# Fitting a helical minibinder around a target tryptophan

A tryptophan, flanked by lysines and leucines, is the landmark of this binding site on a regulatory protein from Pseudomonadota. Its ring offers both a broad surface for packing and an NH group for hydrogen bonding.

The target sequence: MSTAADYRLINDQFVDMTFITQLTGLTDKWFYKLIQLGEFPKPIKLGRRSRWLQSEVETWLQQRIDQSRQ

The starting minibinder, 91 residues long: SAEERAAAEARLVKRMLKIRIDVFLIVARALAKIETDDEMREIIADAERSNRRNKAMVEEFRERTGADIRELDALIARMDRLLEEEKRKLQ

A model of the two together, with the target as the first chain:
Amino acid sequence: MSTAADYRLINDQFVDMTFITQLTGLTDKWFYKLIQLGEFPKPIKLGRRSRWLQSEVETWLQQRIDQSRQ
Amino acid sequence: SAEERAAAEARLVKRMLKIRIDVFLIVARALAKIETDDEMREIIADAERSNRRNKAMVEEFRERTGADIRELDALIARMDRLLEEEKRKLQ
């Protein structure tokens, strides 16, 4: 009884700030400022560690790219 | 084949470079509203260092694969021009 949505949820993964900085080429300082401004998704707190779902980082990025190309 | 793998890798590098250009513009626009000129110079300097790493990575890719990197070089040059333009705004 698996759907495509169920499979995708199982295969989504948590990523950390290192993933974001390696993807974007910018340092963590700037992303923490964007979070304060409400311009980047808030992290999911797992203890003291900040995590994001990979899909939400990629969605955020795609939406901004699409907006910049209008 | 080795040629097919190199072509696939070139497409991924191209997408990454385009993403990095767009992300810089998004970040610079959001932060220019509230940051000092010194903070904006710092974000530009970070992006310059990142673009130098991009240039080195593209050159390593060319050396390893022999692939045509002219389109990748053009994206690197586009980022350099954008960074220079942003620096001029802080004069």

All structures here are modelled, and every effect on binding comes from a calculation rather than a measurement.

That tryptophan is the target's W30. The binder's second helix lies against it and the neighbouring target loop, G25 to T27. The binder's first helix also meets this region, and reaches the target helix carrying W60, L61, R64 and I65. Each mutant is made from, and compared with, the current lead, meaning the best design so far.

## Around the target loop

Q: What do M16N and R20T do in the binder's first helix?

A: They are predicted to impair binding. R20 hydrogen-bonds to the backbone of target Q22 and L23 and rests against T24 and G25, while M16 only grazes target L23. Threonine probably lacks arginine's reach, but the mutant has no reliable modelled pose to confirm this.

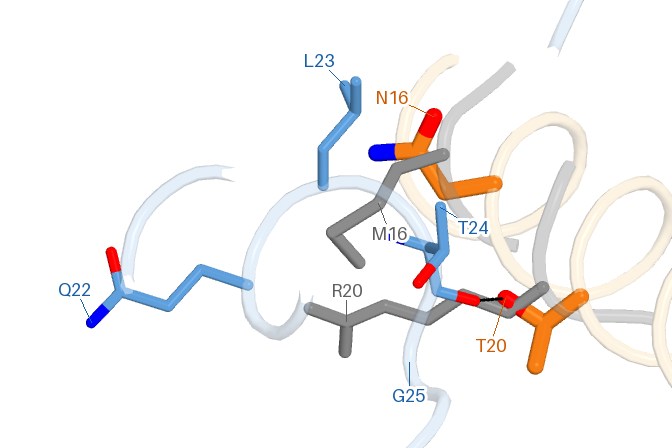
R20T and M16N beside target Q22, L23, T24 and G25, with old side chains gray, new ones orange and target residues blue. Here and below, any dashes link polar atoms that lie close in one sampled model; the text follows the consensus of the predictions, so the two can differ.

Q: How does S50L, in the second helix, fare?

A: It underperforms in silico. Serine sits against target G25 and hydrogen-bonds to its backbone. The mutant cannot be placed with confidence, plausibly because leucine removes the hydroxyl and adds bulk close to the loop.

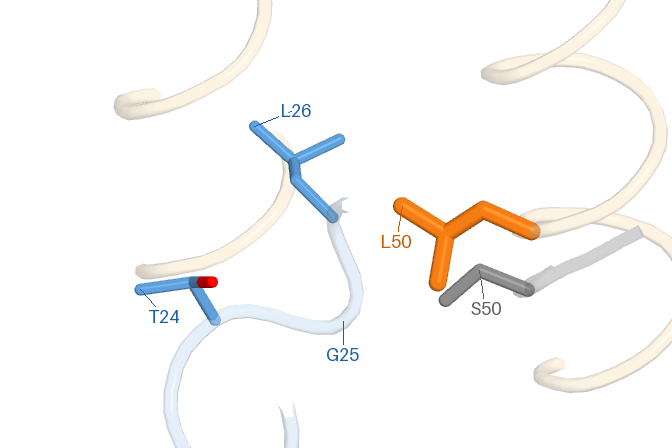
S50L with target T24, G25 and L26.

Q: What about D46F, one turn away?

A: This mutant is expected to be a weaker binder. D46 hydrogen-bonds to target T27 and W30, which a phenylalanine side chain cannot do. That loss is the likely cause, although the new arrangement is uncertain.

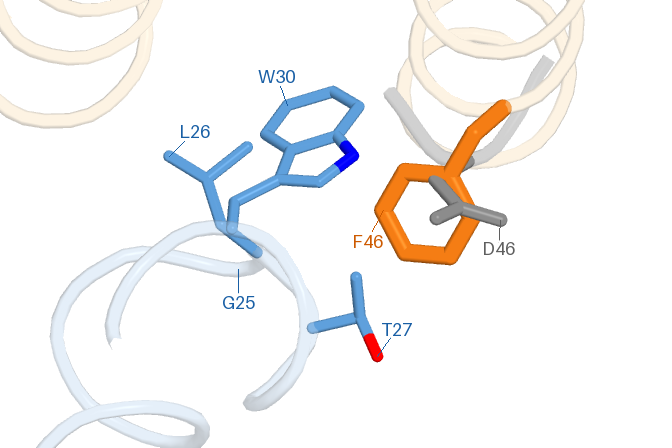
D46F with target G25, L26, T27 and W30.

Q: What happens with V23S and V27W in the first helix?

A: The pair is inferior by the score. Both valines touch target L26, and V23 also meets target T24. No dependable pose emerges; serine may be too polar, tryptophan too large, or both.

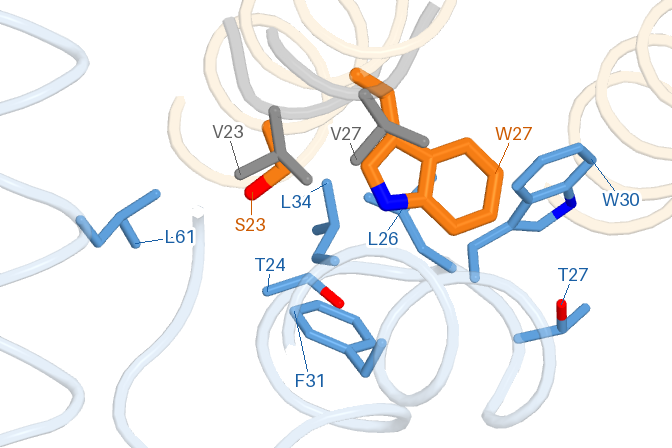
V23S and V27W among target T24, L26, T27, W30, F31, L34 and L61.

## The target helices flanking the loop

Q: How do the first-helix replacements I19V and F24S compare?

A: They underperform in silico. I19 rests on target L61, and F24 just brushes target L26. Both replacements remove nonpolar surface, a possible cause, but the mutant's contacts remain unresolved.

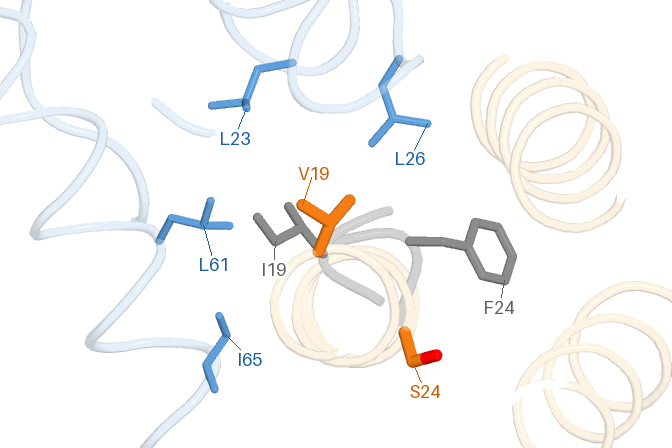
I19V and F24S with target L23, L26, L61 and I65.

Q: What follows from F24M together with E35Q?

A: Predicted binding is impaired. F24 has only its faint contact, while E35, in the binder loop after the first helix, forms a salt bridge with target K33. Glutamine lacks that charge, but without a trustworthy pose or separate mutants, neither replacement can be blamed.

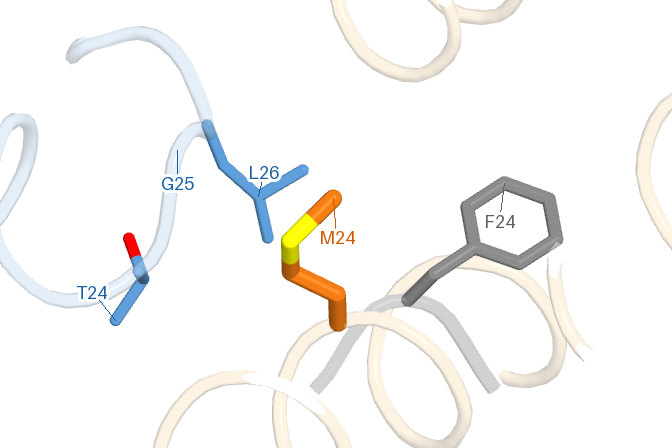
F24M with target T24, G25 and L26.

Q: What if two acids become methionines, in D22M and E42M?

A: A weaker binder is expected, so the starting design remains the current lead. D22, in the first helix, touches target I65. E42, in the second, pairs with target K29 and leans on W30. Losing that charge pair may matter, though the mutant's placement is unclear.

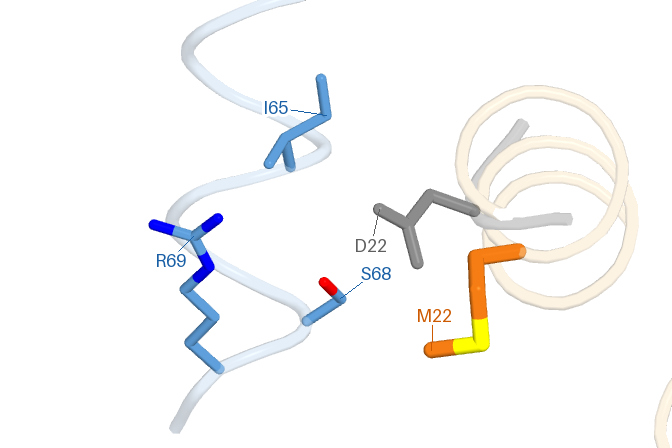
D22M with target I65, S68 and R69.

Q: How do K18E and I34H affect the first helix?

A: The mutant outperforms in silico and becomes the current lead. K18 skims target R69, whereas E18 holds no steady contact; H34 sits on target L37 as isoleucine does. Elsewhere, binder V27 and L31 gain contact with target L34, and D46 gains a hydrogen bond to the target T27 backbone, while binder E39 loses its salt bridge to target K33. Removing a positive charge near an arginine may help, but the replacements are not tested separately.

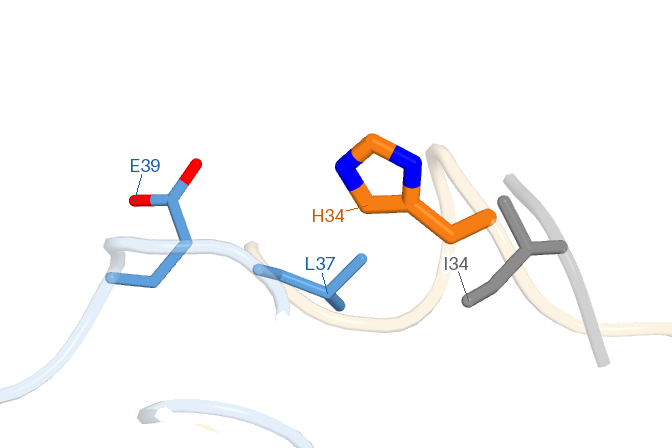
I34H with target L37 and E39.

Q: What comes of I26H in the first helix and A47M in the second?

A: The result is inferior by the score. I26 lies against target W60, R64 and I65. Histidine keeps only R64 of these, hydrogen-bonding to it and to target Q67. M47 meets target L26 more fully than alanine, but binder D46 loses its packing and backbone bond with target T27. The new contacts apparently do not repay the losses.

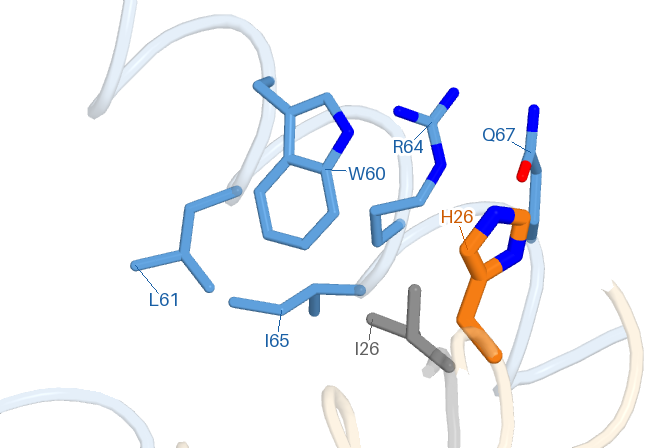
I26H with target W60, L61, R64, I65 and Q67.

## The loop and the face of target W30

Q: What is the effect of R20E with D46P?

A: The pair is predicted to impair binding severely, and no credible pose remains. Glutamate reverses the charge that faces the backbone of target Q22 and L23. Proline cannot reproduce aspartate's hydrogen bonds to target T27 and W30, and may also distort the second helix.

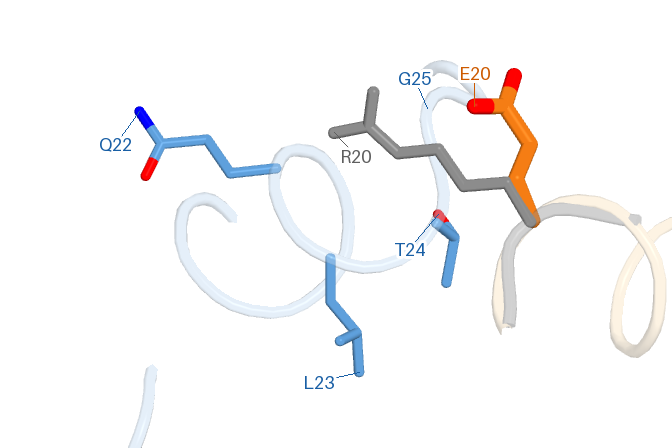
R20E, laid onto the earlier design's pose, with target Q22, L23, T24 and G25.

Q: What does I43L, a swap between isomers in the second helix, do?

A: It outperforms by a wide margin in silico and is carried forward. Isoleucine contacts target W30, while leucine contacts both W30 and L26. With size and greasiness essentially unchanged, the gain probably comes from a shape that fits both target side chains at once.

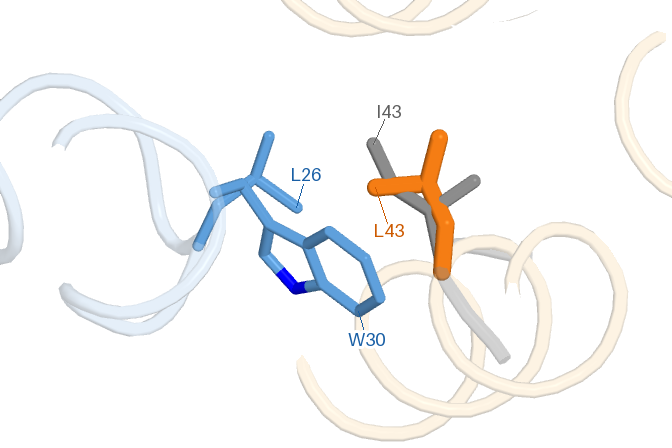
I43L with target L26 and W30.

Q: How do the nearby replacements E42F and D46N fare?

A: The mutant is expected to be a much weaker binder. F42 still lies on target W30 but gives up the salt bridge with K29. N46 keeps hydrogen bonds to target W30 and the T27 backbone, yet loses the T27 side-chain bond and packing. Either acid, or both, could account for the drop.

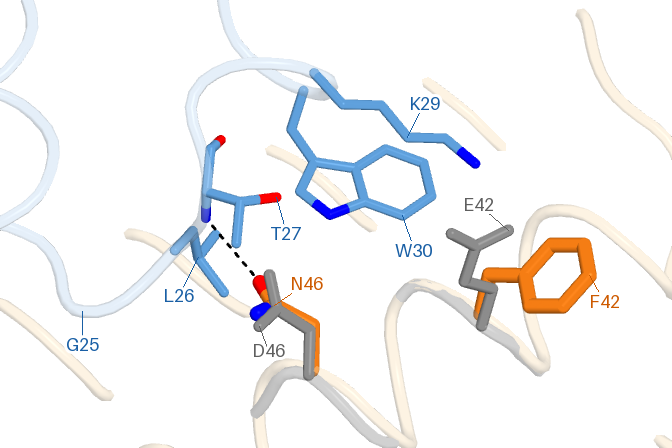
D46N and E42F with target G25, L26, T27, K29 and W30.

## Target W60 and the charged rim

Q: What does I26A do on its own?

A: It underperforms in silico. Isoleucine spans target W60 and R64, whereas alanine reaches only R64. Binder I19 also loses target L23, and D46 loses target L26, although D22 gains target S68. Thinner packing is a reasonable explanation.

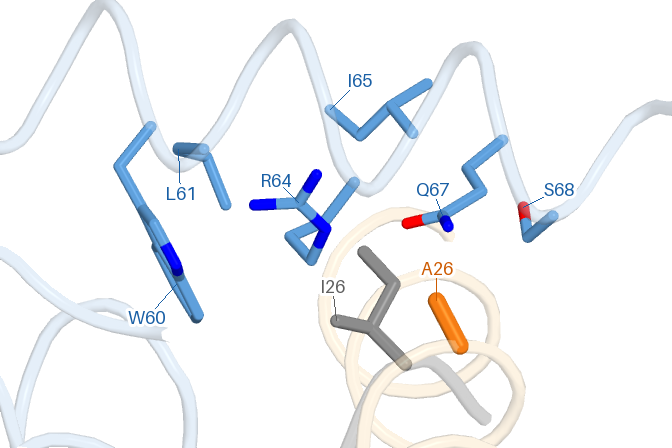
I26A with target W60, L61, R64, I65, Q67 and S68.

Q: And I26A combined with E35G?

A: This pair is superior by the score and becomes the current lead. Here A26 retains both target W60 and R64, while G35 gives up glutamate's contact and salt bridge with target K33. Binder V23 gains target F31 and W60, and D22 hydrogen-bonds to target S68, though I19 and V27 lose target L61 and L26, respectively.

Since I26A alone underperforms, E35G makes the difference in this setting. A more flexible binder loop may let the first helix settle differently.

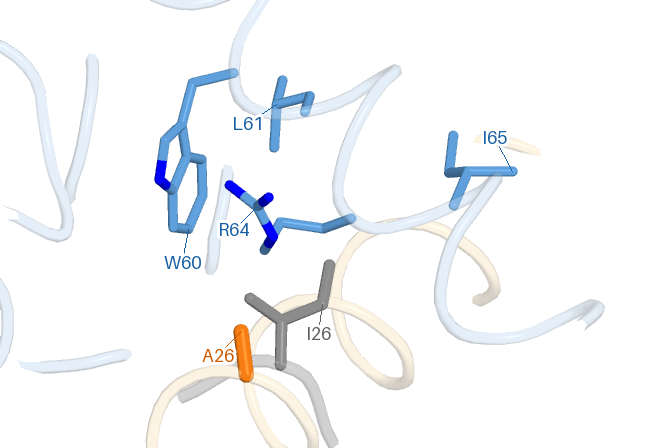
I26A with target W60, L61, R64 and I65.

Q: What happens when E42D shortens a second-helix acid?

A: Predicted binding is about the same, and the current lead keeps E42. Aspartate preserves the salt bridge with target K29 and the contact with W30, suggesting that either length serves.

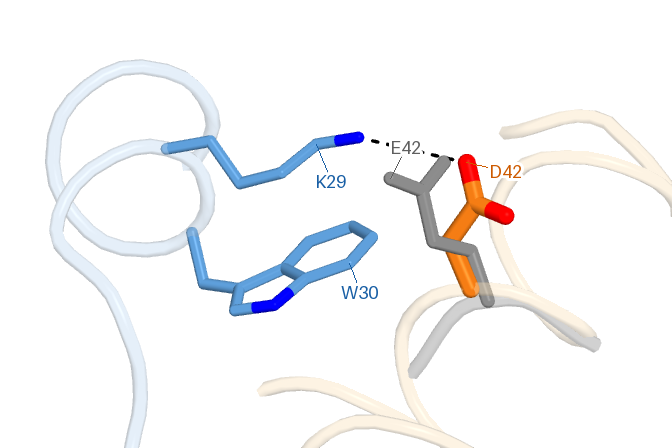
E42D with target K29 and W30.

Q: What about D22G, which removes a first-helix side chain?

A: It is predicted to improve binding and joins the current lead. Aspartate touches target I65 and hydrogen-bonds to S68; glycine only grazes target R64 and S68. Binder E18 now meets target I65 and forms a salt bridge with R69, and binder R15 hydrogen-bonds to target Q62. Binder R29 no longer sits near the like charge of target R64, though R20 loses contact with target G25. Glycine usually costs helix stability, but here it may make room for its neighbours to engage.

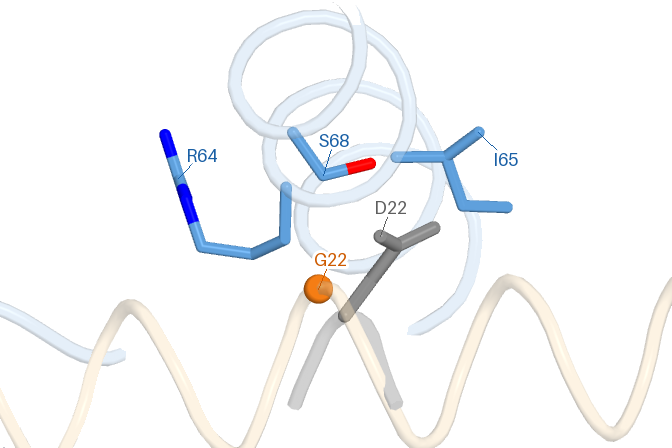
D22G with target R64, I65 and S68.

## The nonpolar patch around target L26

Q: How do L43V and N51Q in the second helix compare?

A: They are roughly level with the current lead in silico and are not kept. Valine, like leucine, touches target L26 and W30, and neither residue at binder position 51 makes a lasting contact. Valine branches as isoleucine does, so reaching both target residues seems more important than the branching pattern.

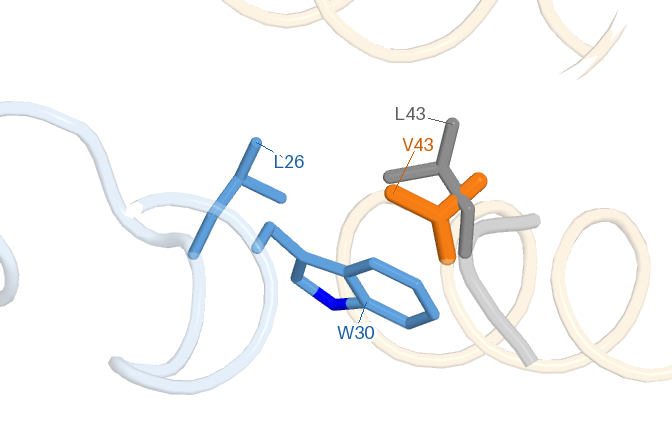
L43V with target L26 and W30.

Q: What do V23A and S50A do together?

A: They are predicted to impair binding. V23 touches target T24, F31 and W60, while alanine keeps only T24. A50 loses serine's hydrogen bond to the target G25 backbone and scarcely reaches that residue. Binder L43 also loses target L26, and D46 a hydrogen bond to target T27, so both packing and polar losses may contribute.

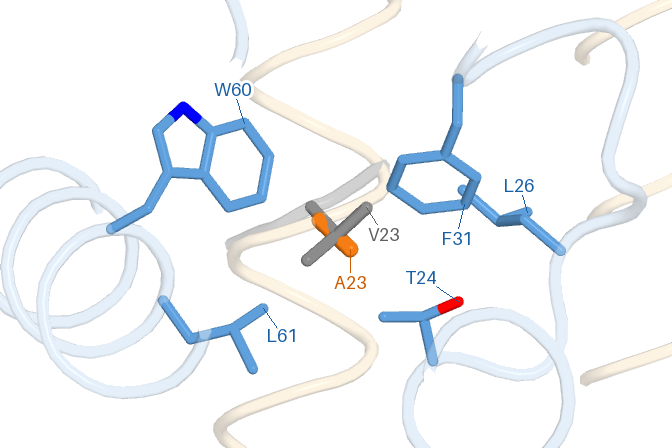
V23A with target T24, L26, F31, W60 and L61.

## The whole interface

The best design overall carries K18E, D22G, I26A, I34H, E35G and I43L, and is expected to be a far stronger binder than the start.

Its sequence: SAEERAAAEARLVKRMLEIRIGVFLAVARALAKHGTDDEMRELIADAERSNRRNKAMVEEFRERTGADIRELDALIARMDRLLEEEKRKLQ

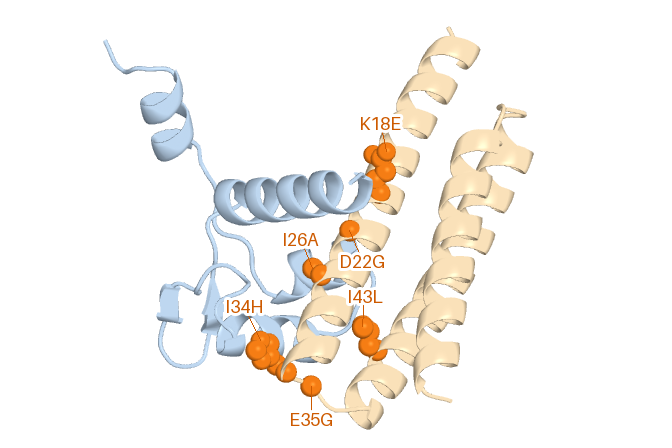
The final complex, with the target pale blue, the binder pale orange and side chains that differ from the start as orange spheres.

Around the target loop, the predictions favor specific polar partners on the binder: arginine at 20 for the backbone of target Q22 and L23, serine at 50 for the backbone of target G25, and aspartate at 46 for target T27 and W30. Beside these they favor modest aliphatic side chains, with leucine or perhaps valine at 43 bridging target L26 and W30, and valine at 23 against target T24, F31 and W60. Binder I19, V27 and L31 extend this nonpolar surface.

At the rim, the favored model pairs binder acids at 18, 39 and 42 with target R69, K33 and K29, respectively, and either acid serves at 42. Glycine is preferred at binder position 22, whereas alanine at 26 is favored only alongside glycine at 35.

The predictions argue against stripping the hydrogen-bonding groups that face the target loop, putting bulky nonpolar residues at binder positions 46 or 50, or placing proline at 46. Shrinking V23 and neutralizing E42 on the binder also look unfavorable, although that evidence, like the case against proline, comes only from paired replacements.